# Nanobody substitutions against a helix-turn-helix protein

The target is a helix-turn-helix domain protein from Planctomycetia.

Target sequence: MTESETEYLTIKAACELLGVSHNTLRSWGAAEKIVEYRHPVNNYRLFRKDDVLELKERLANPQPNKSAPAKQRKAK

Starting nanobody, numbered sequentially along the chain: QVQLVESGGGLVQPGGRLRLSCAASGFTYRILLVQWYRQSPGTERELVAAIIEVLNHRDYGDSVKGRFTISRDNAKTTVYLEMNSLKPEDTATYYCSAFRNFRDYWGRGTQVTVSS

This is the structural model for those sequences.
């Protein structure tokens, strides 16, 4: 399957995609609600794009527990 | 079929207040993640406020914190933005948006103009 990506986003890009403030996303990274990666040279926070989108979907449509159906496809 | 419609914009003097509404229709589920954005011509869209219902969390952009309040009518799928102490810099088109099933929904916007 294909997926593309191990695309990593800066905090600015992650916040734009997620629709929250920088302070909120920093707080969620610190609370481990989303995995925060650190750039090996400059130590900037990075977030995987797929993790951001999955977090956004969980905030929009919470699931009961694990074992829930995977995702639903819909029109673009 | 699914629509978000903003209303409540208008012309107001500096220091004034307005209340914007975002009415959702055509959704078969409750909308749990809603944002307000704004944009002036020639600028990038800016997050104004978000409500994240599942966490009982309200989030605000730095430029409006303390002056704007986002809220929701639990009996309906209407989200509000109360805007106090308005400044000329708040002049913009204001949009609401919602997200679910990996899809964004956007309203057409309502204009807020803060000027003498």
């Amino acid at each position: 399957m294909t997926e593309s990506e191990t695309e990593y986003l800066t905090i600015k890009a992650a916040c734009e995609l997620l629709g929250v403030s920088h302070n909120t996303l920093r707080s969620w990274g610190a609370a481990e609600k989303i995995v925060e990666y650190r750039h090996p040279v400059n130590n900037y926070r990075l977030f995987r794009k797929d993790d951001v989108l999955e977090l956004k979907e969980r905030l929009a449509n919470p699931q009961p527990n694990k074992s829930a159906p995977a995702k639903q496809r819909k029109a673009k | 079929q699914v629509q978000l419609v903003e209303s409540g914009g208008g012309l107001v003097q500096p220091g004034g207040r307005l209340r914007l509404s975002c009415a959702a229709s055509g959704f078969t589920y409750r909308i749990l993640l809603v944002q307000w954005y704004r944009q002036s011509p020639g600028t990038e869209r800016e997050l104004v406020a978000a409500i994240i219902e599942v966490l009982n969390h309200r989030d605000y952009g730095d430029s409006v914190k303390g002056r704007f309040t986002i809220s929701r009518d639990n009996a309906k799928t209407t989200v509000y933005l109360e805007m106090n102490s308005l400044k000329p810099e708040d002049t913009a088109t204001y949009y609401c948006s919602a997200f679910r099933n990996f899809r964004d929904y956007w309203g057409r916007g309502t204009q807020v103009t803060v000027s003498s």

All structures and outcomes here are computed predictions, not measurements.

## Variant 1

Q: What does I52T+F99Y+F102H do to the starting nanobody?

A: It is predicted to be strongly deleterious. In the starting design, the current lead, CDR2's I52 rests against target W28 and L59, while CDR3's F99 and F102 cover target L53, K56 and E57. All three become more polar, possibly weakening this packing, but the variant cannot be placed reliably.

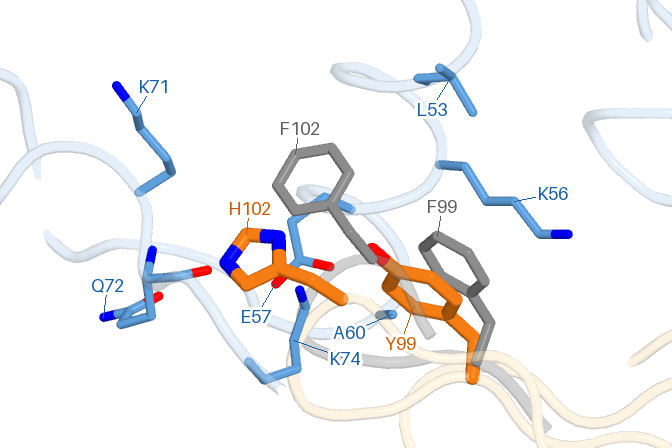
F102H and F99Y, overlaid on the lead's pose near target L53, K56 and E57, with old side chains gray, new ones orange and target residues blue. Dashes in these pictures mark polar contacts in a single prediction; the text goes by what most predictions agree on, which may be fewer bonds.

## Variant 2

Q: How does V54I+D59G+F99H fare?

A: Predicted affinity is much lower. Binder V54 touches target L59 and P62, and binder D59 hydrogen-bonds to target S21 and T24. Glycine cannot supply those side-chain bonds, a plausible cost, though no dependable structure separates it from the other substitutions.

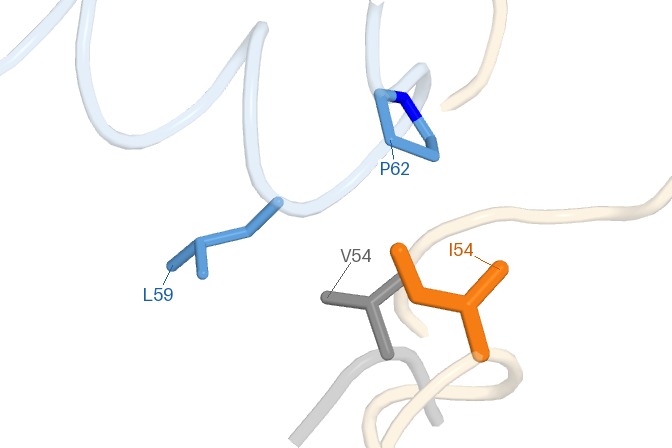
V54I, overlaid on the lead's pose beside target L59 and P62.

## Variant 3

Q: What follows from V54G+F99W+R100S?

A: Predicted affinity drops sharply. Glycine removes the side chain meeting target L59 and P62, tryptophan enlarges the ring beside target K56, and serine shortens the residue bonded to target N61. The binding mode becomes uncertain, leaving the cause open.

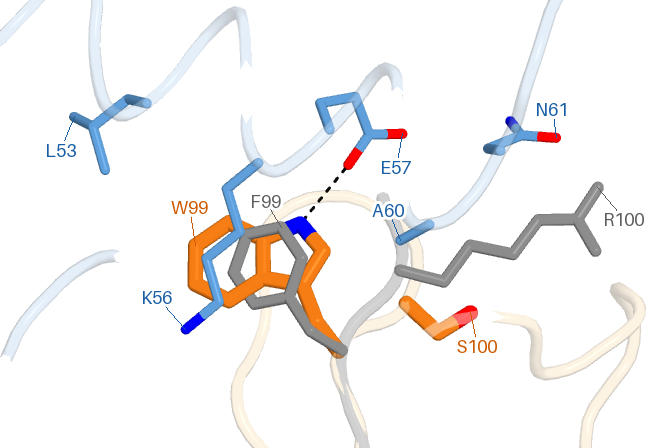
F99W and R100S near target K56, E57 and N61.

## Variant 4

Q: What about V54G+R100Y+F102L?

A: This combination is predicted to be highly deleterious, with no credible docked arrangement. CDR3 gives up the arginine that bonds to target N61 and the ring against target L53 and E57. V54G recurs and may leave CDR2 too flexible or underpacked.

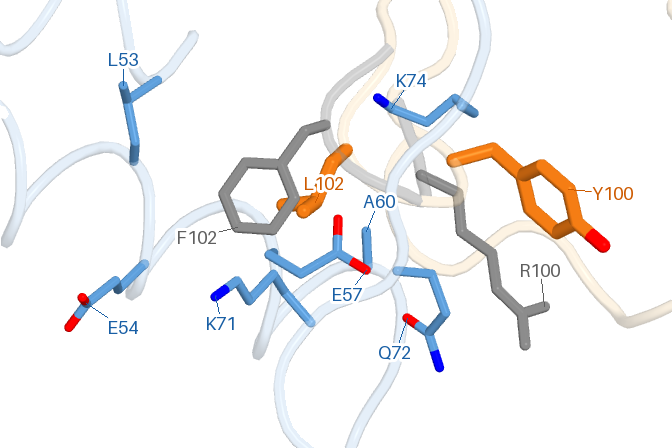
F102L and R100Y, overlaid on the lead's pose near target L53 and E57.

## Variant 5

Q: What is the effect of L32Y+L33G+A50G+N101D?

A: Predicted affinity falls steeply. The CDR1 leucines lie against target K56, L59, A60 and P62, whereas binder A50 only grazes target G19. L33G may leave a cavity, and N101D puts negative charge near target E57. Without a trustworthy complex, both explanations remain conjecture.

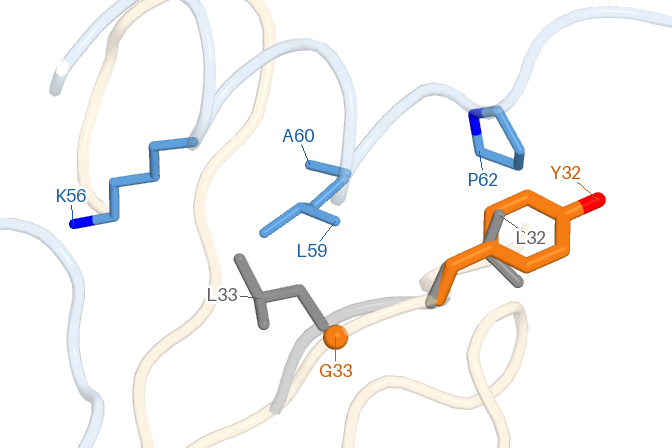
L32Y and L33G beside target K56, L59, A60 and P62.

## Variant 6

Q: How does I52N+V54N+F99S compare with the current lead?

A: Its predicted affinity is far lower, and its placement is unresolved. CDR2 now offers polar amides to the hydrophobic patch of target W28, L59 and P62, probably a poor match. Serine also removes the ring covering target K56 and E57.

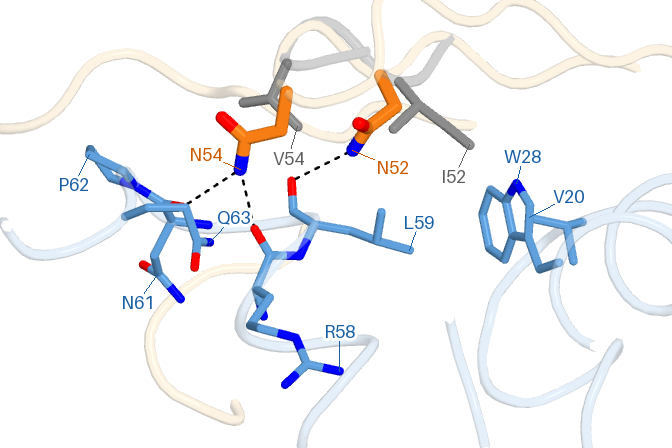
V54N and I52N near target W28, L59 and P62.

## Variant 7

Q: What happens with L32S+H57L+F99W+F102G?

A: It is predicted to be deleterious. Binder S32 still touches target A60 and P62, and W99 adds contact with target A60 and a hydrogen bond to E57. However, binder L57 loses histidine's bond to target T24, G102 keeps only its backbone bond to target E57, and unchanged Q35 loses its bond to target G19. Together, these losses may outweigh the gains.

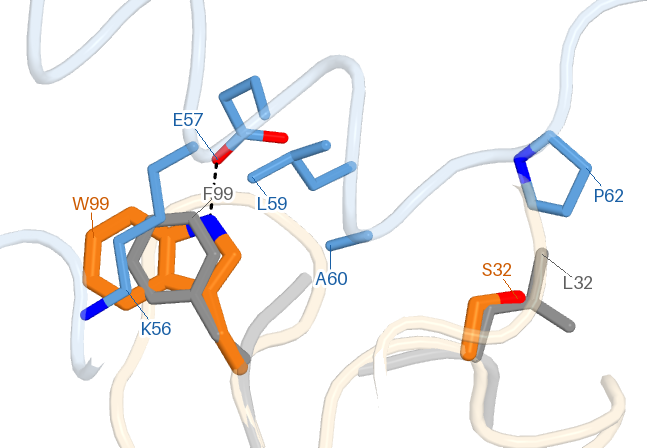
F99W and L32S beside target K56, E57, A60 and P62.

## Variant 8

Q: Where does L33V+A50L+D59N+N101S land?

A: It lands far below the current lead in predicted affinity. Valine shortens CDR1's reach toward target L59, leucine adds bulk near target G19, and asparagine removes the charge facing target S21 and T24. Binder N101 bonds through its backbone, which serine retains. No reliable geometry shows which change matters.

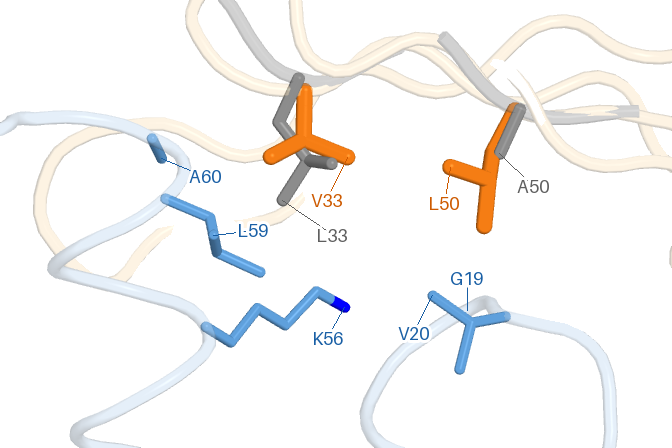
L33V and A50L, overlaid on the lead's pose near target G19, V20 and L59.

## Variant 9

Q: What does L32M+V54Y+F99L bring?

A: A large predicted loss of affinity. Binder L32 and V54 both meet target P62, where a bulky tyrosine might crowd the fit, and F99L removes the flat ring against target K56 and E57. The modelled complex is too uncertain to check either idea.

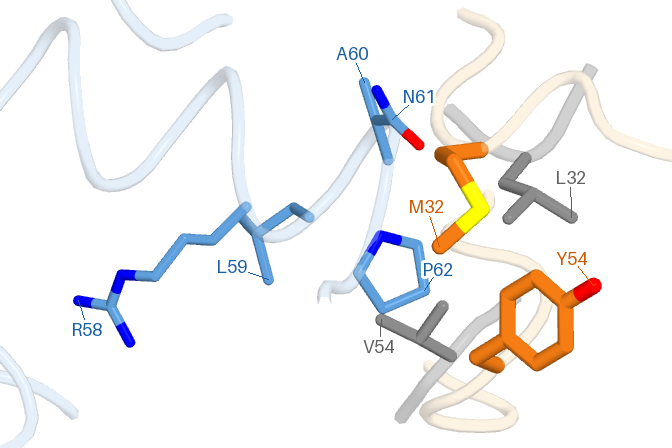
V54Y and L32M, overlaid on the lead's pose near target L59, A60 and P62.

## Variant 10

Q: How does L33A+L55R+R100Y perform?

A: It is predicted to be severely deleterious, with no settled orientation. Binder L33 and L55 both contact target L59. Shrinking one and charging the other plausibly disrupts that hydrophobic cluster, while R100Y replaces the partner of target N61.

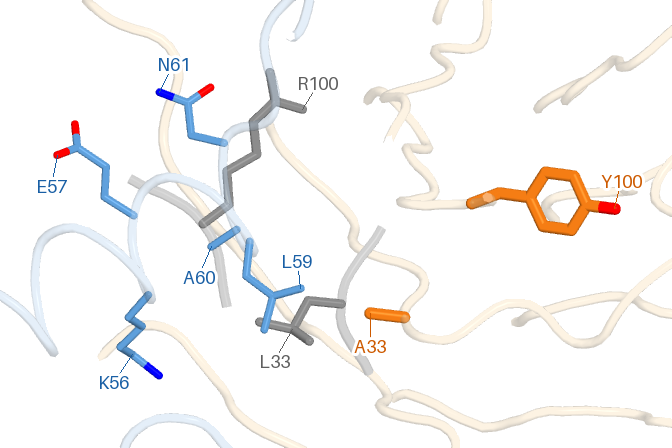
L33A and R100Y near target L59, A60 and N61.

## Variant 11

Q: What comes of L55R+D59E+F99K+F102W?

A: Predicted affinity is again much lower. Arginine brings charge to target W28 and L59, lysine may repel target K56, and glutamate may overreach target S21 and T24. Tryptophan adds bulk by target E57. The docking is too doubtful to assign blame.

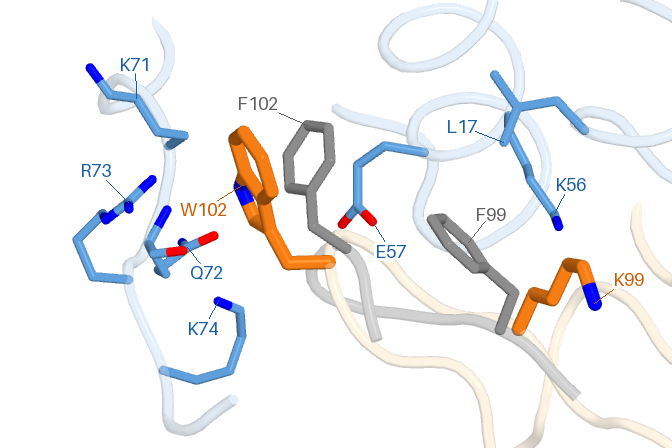
F102W and F99K, overlaid on the lead's pose near target K56 and E57.

## Variant 12

Q: What is the result of L32S+L33M+L55V+F99Y?

A: It is predicted to be beneficial and becomes the current lead. Binder S32 gives up target P62 but hydrogen-bonds to the backbone of target L59. Flexible M33 preserves the packing on target K56, L59 and A60. Binder Y99 adds contact with target A60 and a hydrogen bond to E57. The smaller V55 keeps target L59 but leaves W28, which binder H57 now contacts.

The new bonds may offset CDR3's lost backbone bonds to target E57 and lost contact with L53, although no substitution is isolated. F99Y also appears in variant 1, so its companions evidently matter.

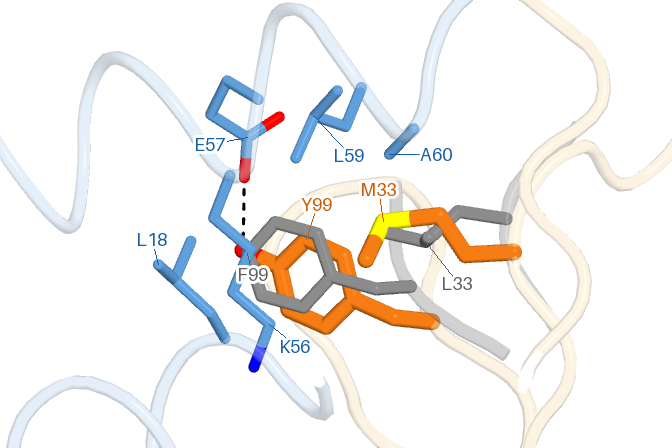
L33M and F99Y beside target K56, E57, L59 and A60.

## Variant 13

Q: What does M33Q+D59N+F102H do to the new lead?

A: Predicted affinity is far lower, and no convincing complex emerges. Glutamine resembles methionine in length but presents a polar tip to target L59 and A60. D59N again neutralizes the partner of target S21 and T24, and F102H alters the ring against target E57. Any could contribute.

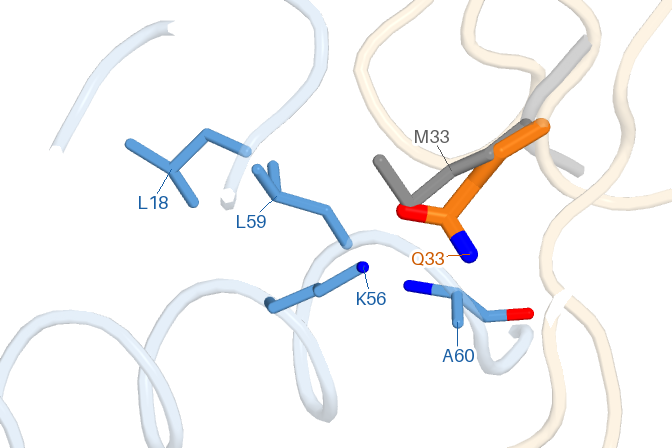
M33Q, overlaid on the lead's pose near target K56, L59 and A60.

## Variant 14

Q: How does V54A+H57L+D104Q fare?

A: Predicted affinity is higher, and all three substitutions carry forward into the current lead. In CDR2, A54 touches target P62 as well as L59, suggesting that a small side chain fits snugly. Binder L57 gives up the bond to target T24 but keeps a hydrophobic contact with W28. In CDR3, Q104 trades a salt bridge with target K56 for a hydrogen bond.

These contacts do not clearly explain the gain. H57L also occurs in variant 7, so it is no guarantee of improvement.

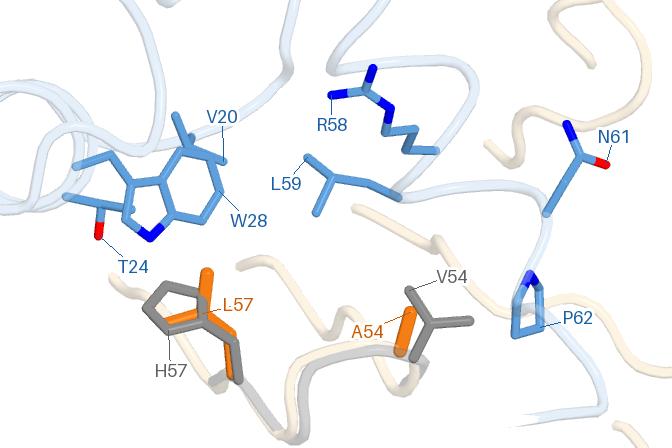
V54A and H57L near target T24, W28, L59 and P62.

## Variant 15

Q: What follows from M33V+Q35T+D59H+F102P?

A: The set is predicted to be strongly deleterious, leaving the binding geometry undetermined. Valine shortens the side chain against target L59, threonine may be too short to bond to target G19's backbone, and histidine replaces the carboxylate at target S21 and T24. Proline could also distort CDR3.

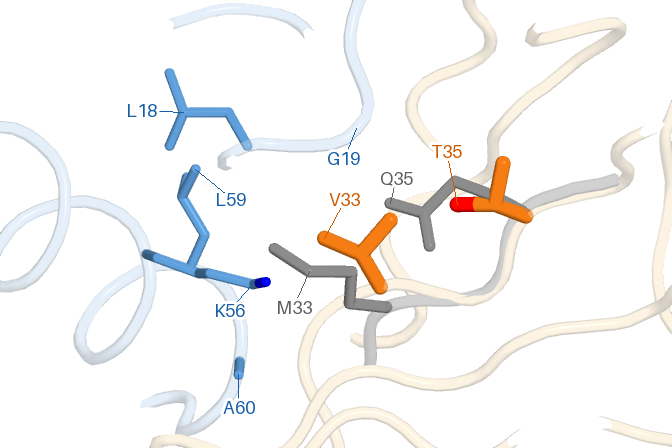
M33V and Q35T, overlaid on the lead's pose near target G19, K56 and L59.

## Variant 16

Q: What about I31P+R100S+F102G?

A: It is predicted to be neutral, so the current lead stays. Binder position 31 has no persistent target contact before or after. S100 loses the bond to target N61, and G102 only brushes target E57. These contacts may be dispensable, or offset as binder L47 gains contact with target S21 and binder D62 bonds to target N23.

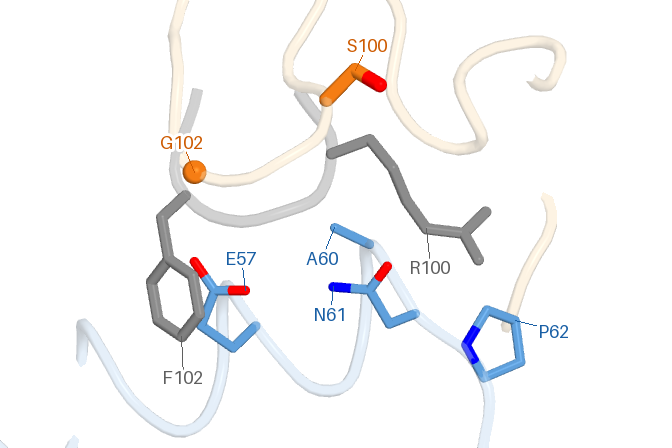
R100S and F102G near target E57, A60 and N61.

## What the predictions favor

The best design is variant 14, carrying L32S+L33M+V54A+L55V+H57L+F99Y+D104Q. Its predicted affinity is much higher than the starting design's, with moderate confidence in the modelled interface.

Final sequence: QVQLVESGGGLVQPGGRLRLSCAASGFTYRISMVQWYRQSPGTERELVAAIIEAVNLRDYGDSVKGRFTISRDNAKTTVYLEMNSLKPEDTATYYCSAYRNFRQYWGRGTQVTVSS

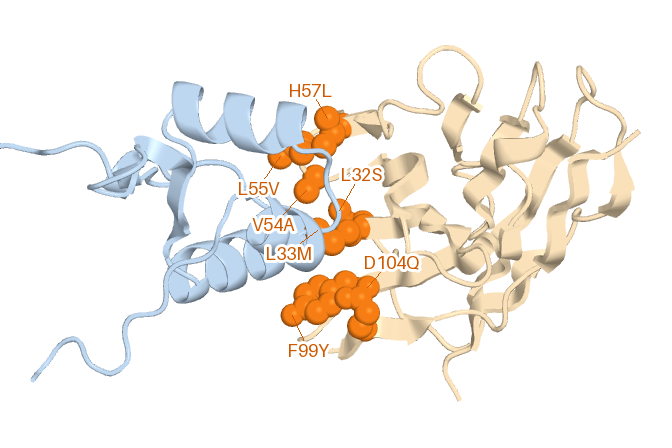
The final complex, with the target pale blue, the binder pale orange and side chains differing from the start as orange spheres.

Because substitutions always come in groups, preferences at individual positions are inferences. The predictions favor hydrophobic cover for target W28, L59 and P62: leucine or methionine at binder position 33, I52, a compact alanine at 54, and V55 and L57 alongside.

Around that patch, they favor well-placed hydrogen bonds: binder S32 and Q35 to the backbones of target L59 and G19, D59 to target S21 and T24, and Y99 to target E57, with its ring against K56. Binder position 104 can meet target K56 without a charge, and the side chains at 100 and 102 appear less essential. Framework L47 and E44 remain in contact with target V20 and K12, respectively, but are never varied.

The predictions argue against replacing binder D59, shortening position 33, putting glycine or tyrosine at 54, or introducing polar or charged side chains at 33, 52, 54 or 55. Every variant containing such a change has much lower predicted affinity.